The binder covers a surface of a bacterial DUF5615 domain-containing protein made of an exposed strand edge, the leucine-rich stretch that follows it, and a neighboring patch of hydrophobic and charged side chains. It is a 77-residue minibinder that meets this surface with two helices and a short strand. All structures here, and the direction of every change in binding, come from computation and have not been checked by experiment.

Target sequence: MKIKLDENLPVSLAVALRQLGHDTDTVADENLCGCPDDAVWQGAQGEGRFLVTQDLDFSDARRFTPGTHAGILLLRLKEPGMTALEGHVLRLFRNEPVETWSGRLVIATDLKLRLR

Starting binder: SSGWDGNEEEDLELFLREIFIYIMLDRLREFIRRNIERGLSREEIERMIREFFERFREEFREMRRLFRGGNIIFLGQ

The predicted pose of the binder on its target:
Amino acid sequence: MKIKLDENLPVSLAVALRQLGHDTDTVADENLCGCPDDAVWQGAQGEGRFLVTQDLDFSDARRFTPGTHAGILLLRLKEPGMTALEGHVLRLFRNEPVETWSGRLVIATDLKLRLR
Amino acid sequence: SSGWDGNEEEDLELFLREIFIYIMLDRLREFIRRNIERGLSREEIERMIREFFERFREEFREMRRLFRGGNIIFLGQ
């Protein structure tokens, strides 16, 4: 799949996703470092790229309406460090049907979800 | 407890509420951090927090609708 990584995500994650066969682009590669969220978003949409981000602003489904975009993975991980983040994302891409995520908002957390 | 259909709906509602509260608290924490750094007064921040929570029920209804339609996916531990 075509992926855009937000600027706060490690370059090593882009390398790993490319090794998994995904066409992965970063904000640094497009010289968008320091740009507002709107610039990162417009870049992803202009190329039809699935966005991977940690920015909670993308949880606003009224601004970023599923079905109108190429899709968003929003990461909300409490575990610190870029190694843990990279491991979690790679686990998702290896184990989940990520090609079905197109146009959707996917929220991934390391919070244990309670069921009754 | 009652029948499994009723329990599934209640369990789903509690699940969505838990995730939504988690997301909203994270958004609120980040909102407060950014506005303290901007030098806004305590009163301005309190007003903005109040306005933030006034939209809470509407946002939850929209998130629930999108989740039930398959447009939002939650992945946890």

At the start, the binder's strand pairs with the backbone of target Leu105, Ile107 and Thr109. Its first helix runs past target Leu113, Arg76 and Leu56, and its second reaches target Arg62 and Pro66. Each variant makes one or more swaps in the template, meaning the best design so far.

What does Y22L/R55Q/N71W/Q77E do, with swaps in both helices and on either side of the strand?

Result: Predicted affinity falls sharply. In the template, binder Tyr22 lies against target Arg76 and Lys78, and binder Arg55 sits near the like charge of target Arg62. Binder Asn71 and Gln77 make backbone hydrogen bonds to target Leu105 and Leu111, respectively. The variant cannot be placed reliably, and no single swap can be blamed.

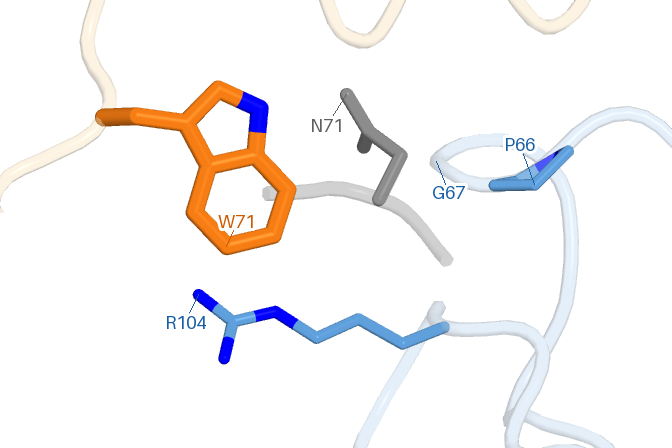
N71W laid onto the template's pose, with the old side chain gray, the new one orange, and target Pro66, Gly67 and Arg104 blue. Throughout, dashed lines are the polar contacts of just the one model drawn; the text goes by what most predictions agree on, which may be fewer bonds.

How does N71M fare, in the loop leading into the binder's strand?

Result: The calculation disfavors it. Besides its backbone bond, binder Asn71 touches target Pro66, while methionine yields no dependable model of the complex. A small polar residue may suit this loop better than a larger hydrophobic one, which would also fit the tryptophan variant.

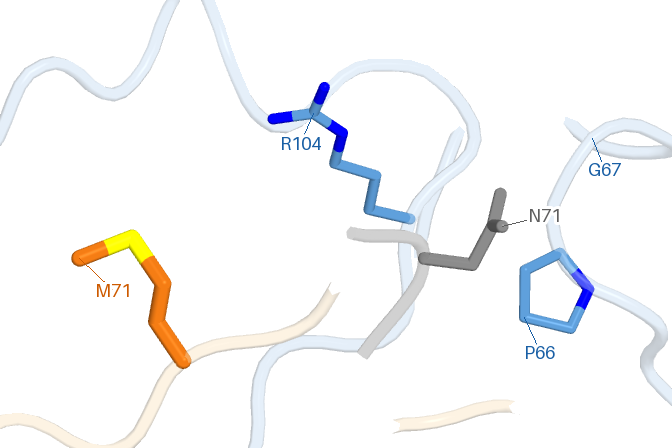
N71M laid onto the template's pose, near target Pro66, Gly67 and Arg104.

What follows from Y22D, in the first helix?

Result: Predicted affinity rises greatly, and this variant becomes the template. Where the tyrosine ring rests against target Arg76 and Lys78, the aspartate forms a salt bridge with Arg76. A negative charge probably complements this basic patch better than an aromatic ring does. Nearby, binder Ile19 moves its contact from target Leu113 to Leu111.

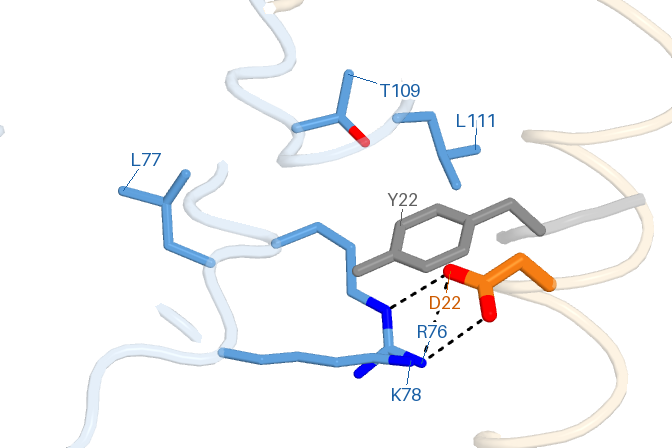
Y22D with target Arg76, Leu77, Lys78, Thr109 and Leu111.

What is the effect of S2N, near the binder's amino terminus?

Result: Predicted affinity is about the same, and the template stays. Neither serine nor asparagine keeps a lasting contact with the target. Elsewhere, binder Asp26 and Leu75 lose some packing against target Arg76 and Leu92, respectively, at no evident cost.

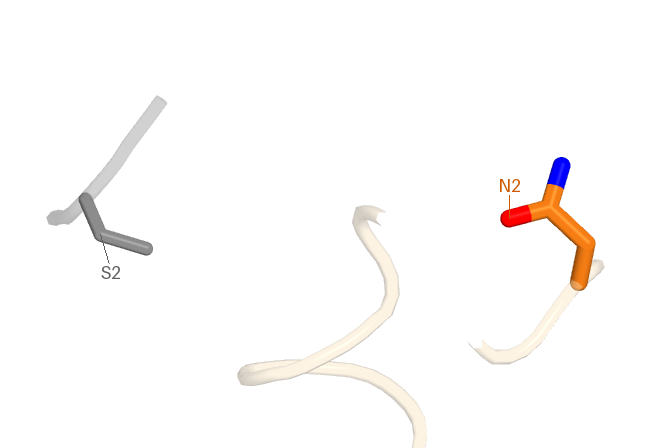
S2N, with the old binder laid onto the new pose and no target residue close enough to draw.

How does the calculation judge F15V/E62W/F74Y/L75Q, spread over both helices and the strand?

Result: It strongly disfavors the variant. Binder Val15 loses the phenylalanine's contact with target Leu113, and binder Trp62 only grazes target Ala61 and Thr65 instead of meeting Arg62. Binder Tyr74 trades target Ile107 for a hydrogen bond to Thr109. Binder Gln75 keeps the backbone pairing but puts a polar group beside target Leu92 and Trp101. The binder also shifts, and its first helix loses packing against target Leu111 and Ile107. Poorer hydrophobic contact is a plausible shared cause.

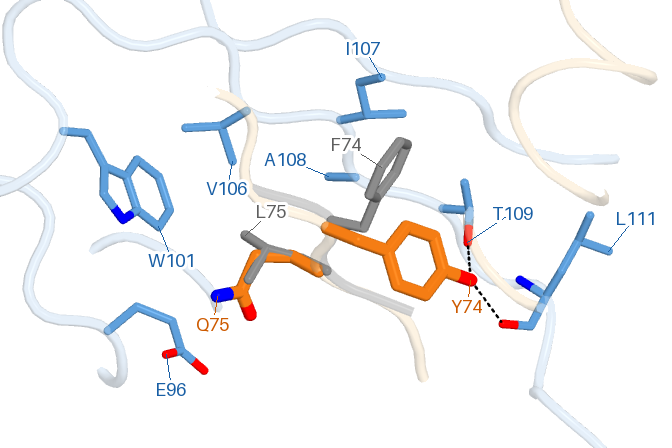
L75Q and F74Y with target Glu96, Trp101, Val106, Ile107, Ala108, Thr109 and Leu111.

What happens with I23R/D26Y/E62D/F74H, again in both helices and the strand?

Result: There is a large fall in predicted affinity. In the template, binder Ile23 and Phe74 both cover target Ile107, binder Asp26 pairs with target Arg76, and binder Glu62 lies along target Arg62. The variant has no trustworthy placement. Putting a charge on a hydrophobic patch and removing a salt bridge could each hurt, but their effects are not separated.

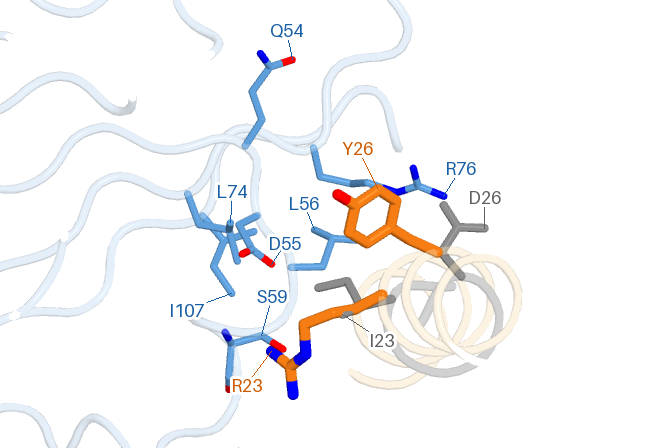
I23R and D26Y laid onto the template's pose, among target residues including Leu56, Leu74, Arg76 and Ile107.

What does I23V, in the first helix, do on its own?

Result: Predicted affinity falls steeply. Binder Ile23 spans target Leu56 and Ile107, whereas valine, one carbon smaller, reaches only Leu56. Binder Glu18 and Ile19 also lose target Leu111, and binder Arg27 loses its hydrogen bond to target Ser59. The isoleucine's reach seems to help seat the whole helix.

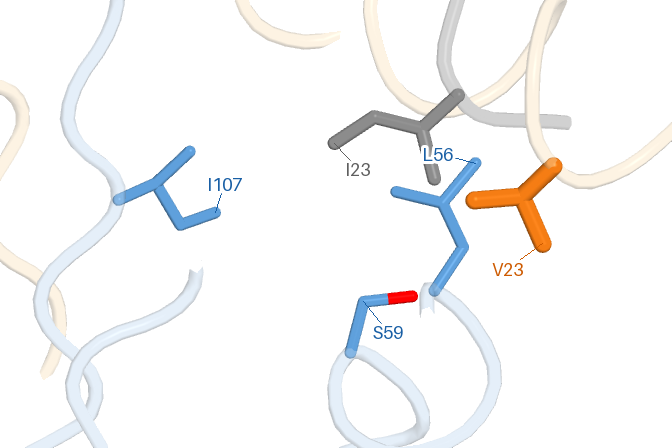
I23V with target Leu56, Ser59 and Ile107.

How does D22Q/E59L/L66V/F74P, across the helices and strand, compare with the template?

Result: The calculation heavily disfavors it. The swaps remove the charges that pair binder Asp22 with target Arg76 and binder Glu59 with target Arg62. They also shorten binder Leu66, which meets target Pro66, and replace binder Phe74, on target Ile107, with proline, generally a poor strand residue. Any of these could matter, and the bound arrangement is too uncertain to say which.

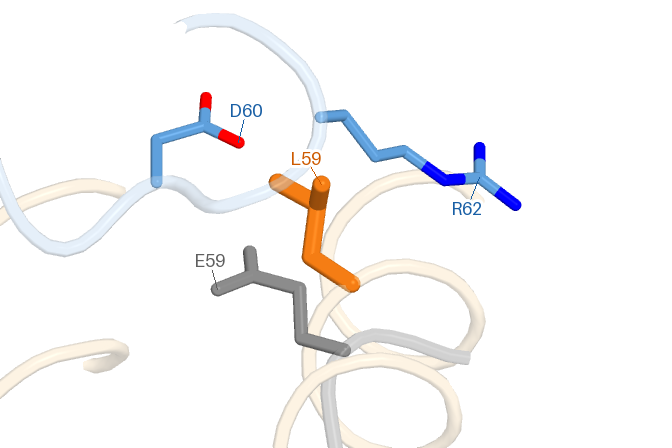
E59L with target Asp60 and Arg62.

What comes of G76P, just past the binder's strand?

Result: Predicted affinity rises, and the swap joins Y22D in the template. The glycine only brushes target Thr109 and Leu111, while the proline rests against target Leu113. Binder Asp11 gains contact with target Leu115 and a hydrogen bond to the backbone of Arg116, and binder Phe15 gains target Leu111, though some contacts elsewhere lapse. Proline may help by adding hydrophobic surface and stiffening the loop.

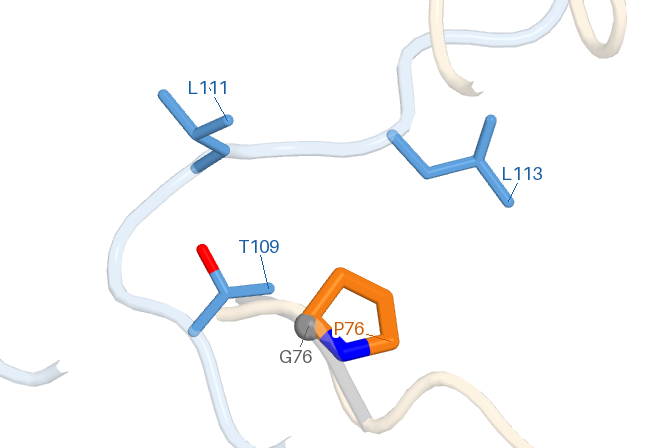
G76P with target Thr109, Leu111 and Leu113.

Where does D11E/E18D/E58T/L75V lead, changing helical acids and a strand leucine?

Result: The variant is disfavored by the calculation. Binder Glu11 loses the aspartate's contacts with target Leu115 and Arg116, and the shorter binder Asp18 hardly reaches target Leu111. Binder position 58 stays at the fringe of target Arg62. Binder Val75 keeps the backbone pairing and target Leu92, but exchanges target Trp101 and Val106 for Glu96. Side-chain length appears to matter even when the chemistry is kept, though no swap is isolated.

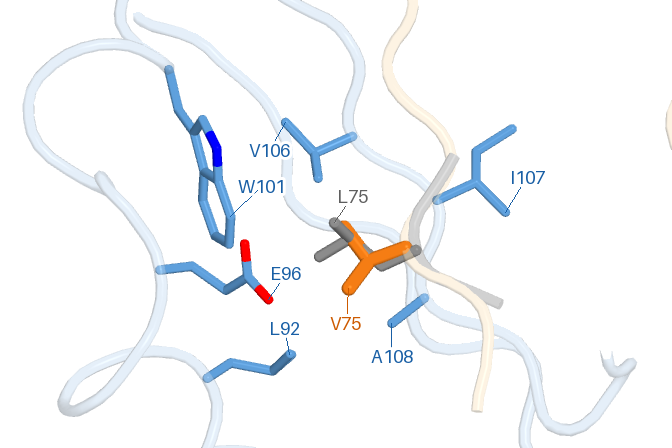
L75V with target Leu92, Glu96, Trp101, Val106, Ile107 and Ala108.

What does S2N do now that the template carries G76P?

Result: Predicted affinity is essentially unchanged, and the swap is not kept. Binder position 2 again has no steady partner on the target with either side chain.

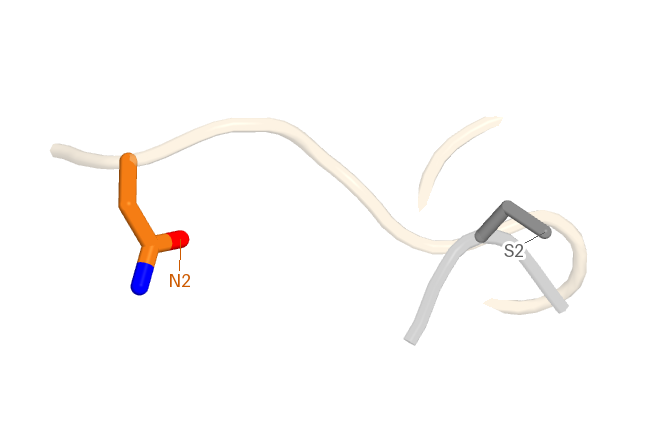
S2N, with the earlier binder overlaid on the new pose and no target residue within drawing range.

How does N7E/D11E/F15I/E59N fare, with all its swaps in the helices?

Result: Predicted affinity drops far below the template's. Binder position 7 loses a faint contact with target Arg116, and binder Glu11 keeps target Leu115 but lacks the hydrogen bond to Arg116. Binder Ile15 touches only target Leu113, where the ring also covers Leu111 and Lys112. Binder Asn59 gives up the salt bridge to target Arg62 for hydrogen bonds to the backbone of target Ser59 and Ala61. Binder Glu58 picks up a bridge to that arginine, apparently without making up for the losses.

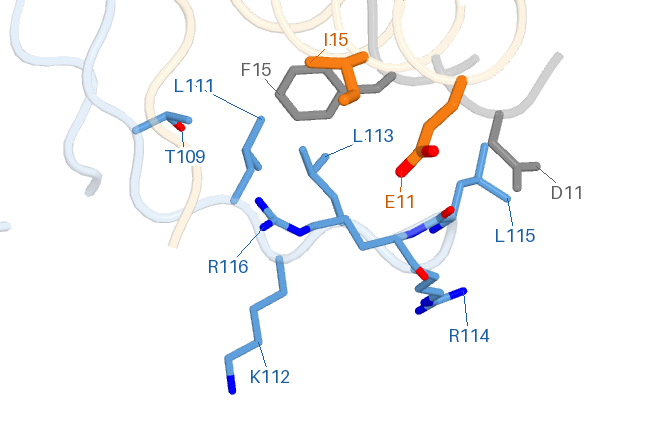
D11E and F15I with target Thr109 and Leu111 through Arg116.

What about E59N alone, in the second helix?

Result: It is strongly disfavored by the calculation. Binder Glu59 forms a salt bridge with target Arg62, despite lying near the like charge of target Asp60. The neutral asparagine merely skims target Ser59 through Arg62, and the binder sits differently. This suggests that the charge pair helps hold the second helix in place.

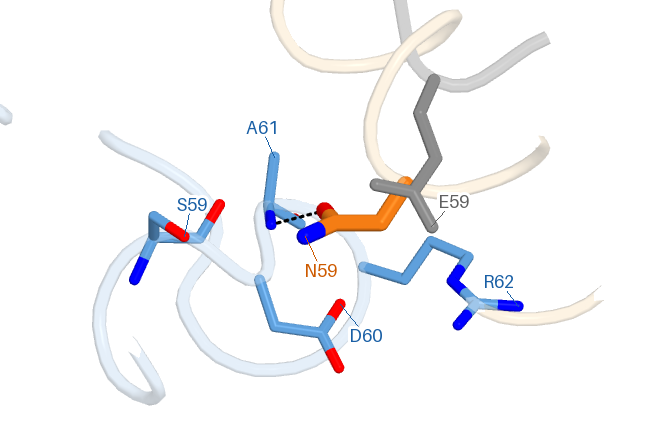
E59N with target Ser59, Asp60, Ala61 and Arg62.

What is the outcome of L12F, early in the first helix?

Result: Predicted affinity falls a long way. Binder Leu12 sits against target Leu113, and with phenylalanine no reliable complex emerges. The larger, rigid ring may not fit, but there are no new contacts to confirm that.

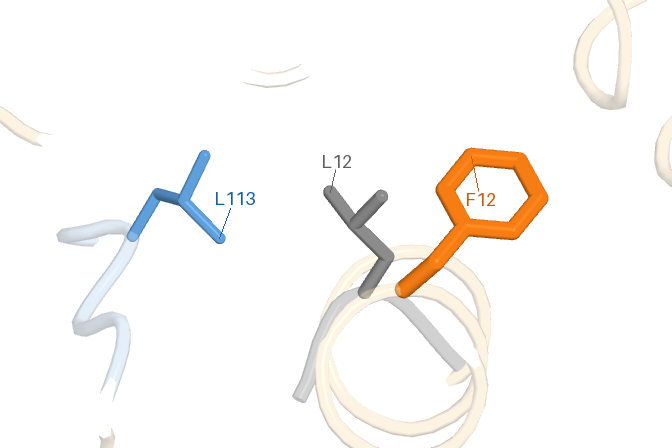
L12F laid onto the template's pose, beside target Leu113.

How does the design respond to D11L/I19M/R27A/F74Y, in the first helix and strand?

Result: The calculation disfavors it by a wide margin. Leucine and alanine cannot make the side-chain hydrogen bonds from binder Asp11 to target Arg116 and from binder Arg27 to target Ser59. The other swaps alter binder Ile19, on target Thr109 and Leu111, and binder Phe74, on target Ile107. The variant's position is uncertain, so the cause stays unresolved.

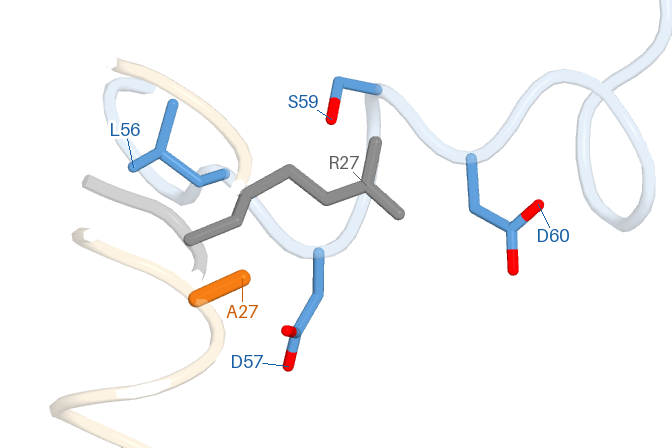
R27A with target Leu56, Asp57, Ser59 and Asp60.

What does S2N/I19V/R34L/R55M do, at the amino terminus and in both helices?

Result: The calculation favors it, and it becomes the template. Binder Asn2 stays free of the target, and binder Val19 keeps target Leu111 but not Thr109. Binder Leu34 gives up a salt bridge to target Asp57, and binder Asp22 loses one to target Lys78. Binder Met55 removes a positive charge near target Arg62, which gains a salt bridge with binder Glu58, while binder Glu59 and Glu62 add contacts with target Asp60 and Ala61. Relief of repulsion is a reasonable explanation, but the gain belongs to the swaps as a set.

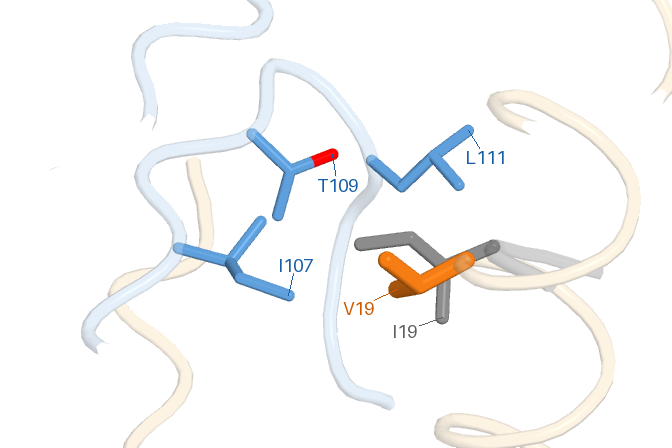
I19V with target Ile107, Thr109 and Leu111.

What happens with L66V, late in the second helix?

Result: Predicted affinity falls sharply, so the template stays. Binder Leu66 leans on target Pro66, and the valine variant cannot be positioned with confidence. Valine is shorter and less suited to helices, so it may miss the proline or unsettle the helix.

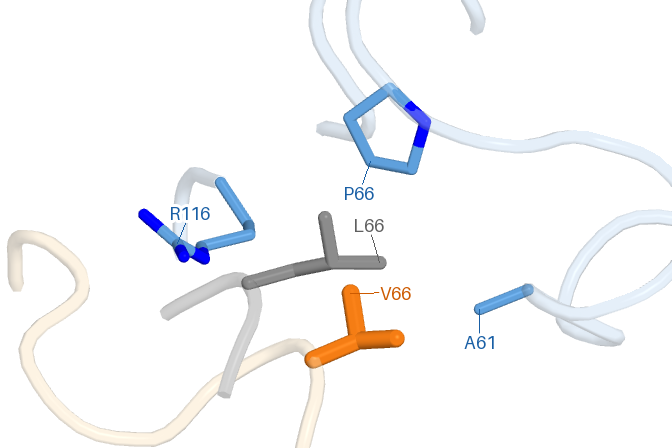
L66V with target Ala61, Pro66 and Arg116.

The best design overall carries S2N/I19V/Y22D/R34L/R55M/G76P, and its predicted affinity is far above that of the start.

Final binder: SNGWDGNEEEDLELFLREVFIDIMLDRLREFIRLNIERGLSREEIERMIREFFEMFREEFREMRRLFRGGNIIFLPQ

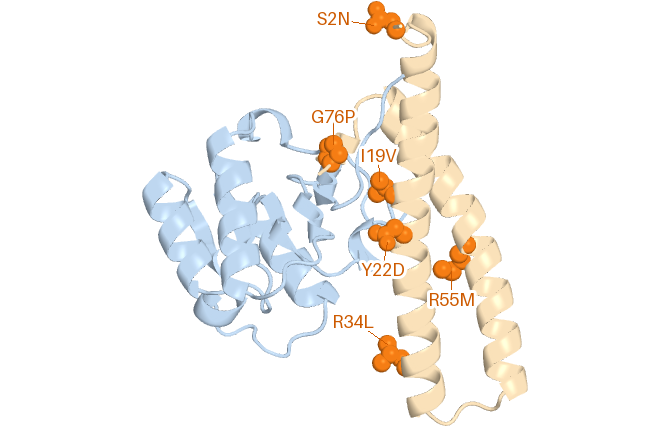
The final complex, with the target pale blue, the binder pale orange, and side chains that differ from the start as orange spheres.

For this target, the predictions favor a binder whose strand pairs with target Leu105, Ile107 and Thr109, backed by closely fitted hydrophobic side chains. Single swaps support binder Ile23 across target Leu56 and Ile107, binder Leu66 on target Pro66, and binder Leu12 and Pro76 on target Leu113. Binder Phe15, Phe74 and Leu75, along with the hydrogen-bonding Asp11 and Arg27, also look worth keeping, though that evidence comes from combined swaps.

The predictions also favor acids facing the target's arginines: binder Asp22 and Asp26 at target Arg76, and binder Glu59 at target Arg62, probably with no positive charge at binder position 55. They argue against shortening binder Ile23 or Leu66 to valine, placing a ring at position 12, neutralizing Glu59, or replacing Asn71 with a large hydrophobic residue.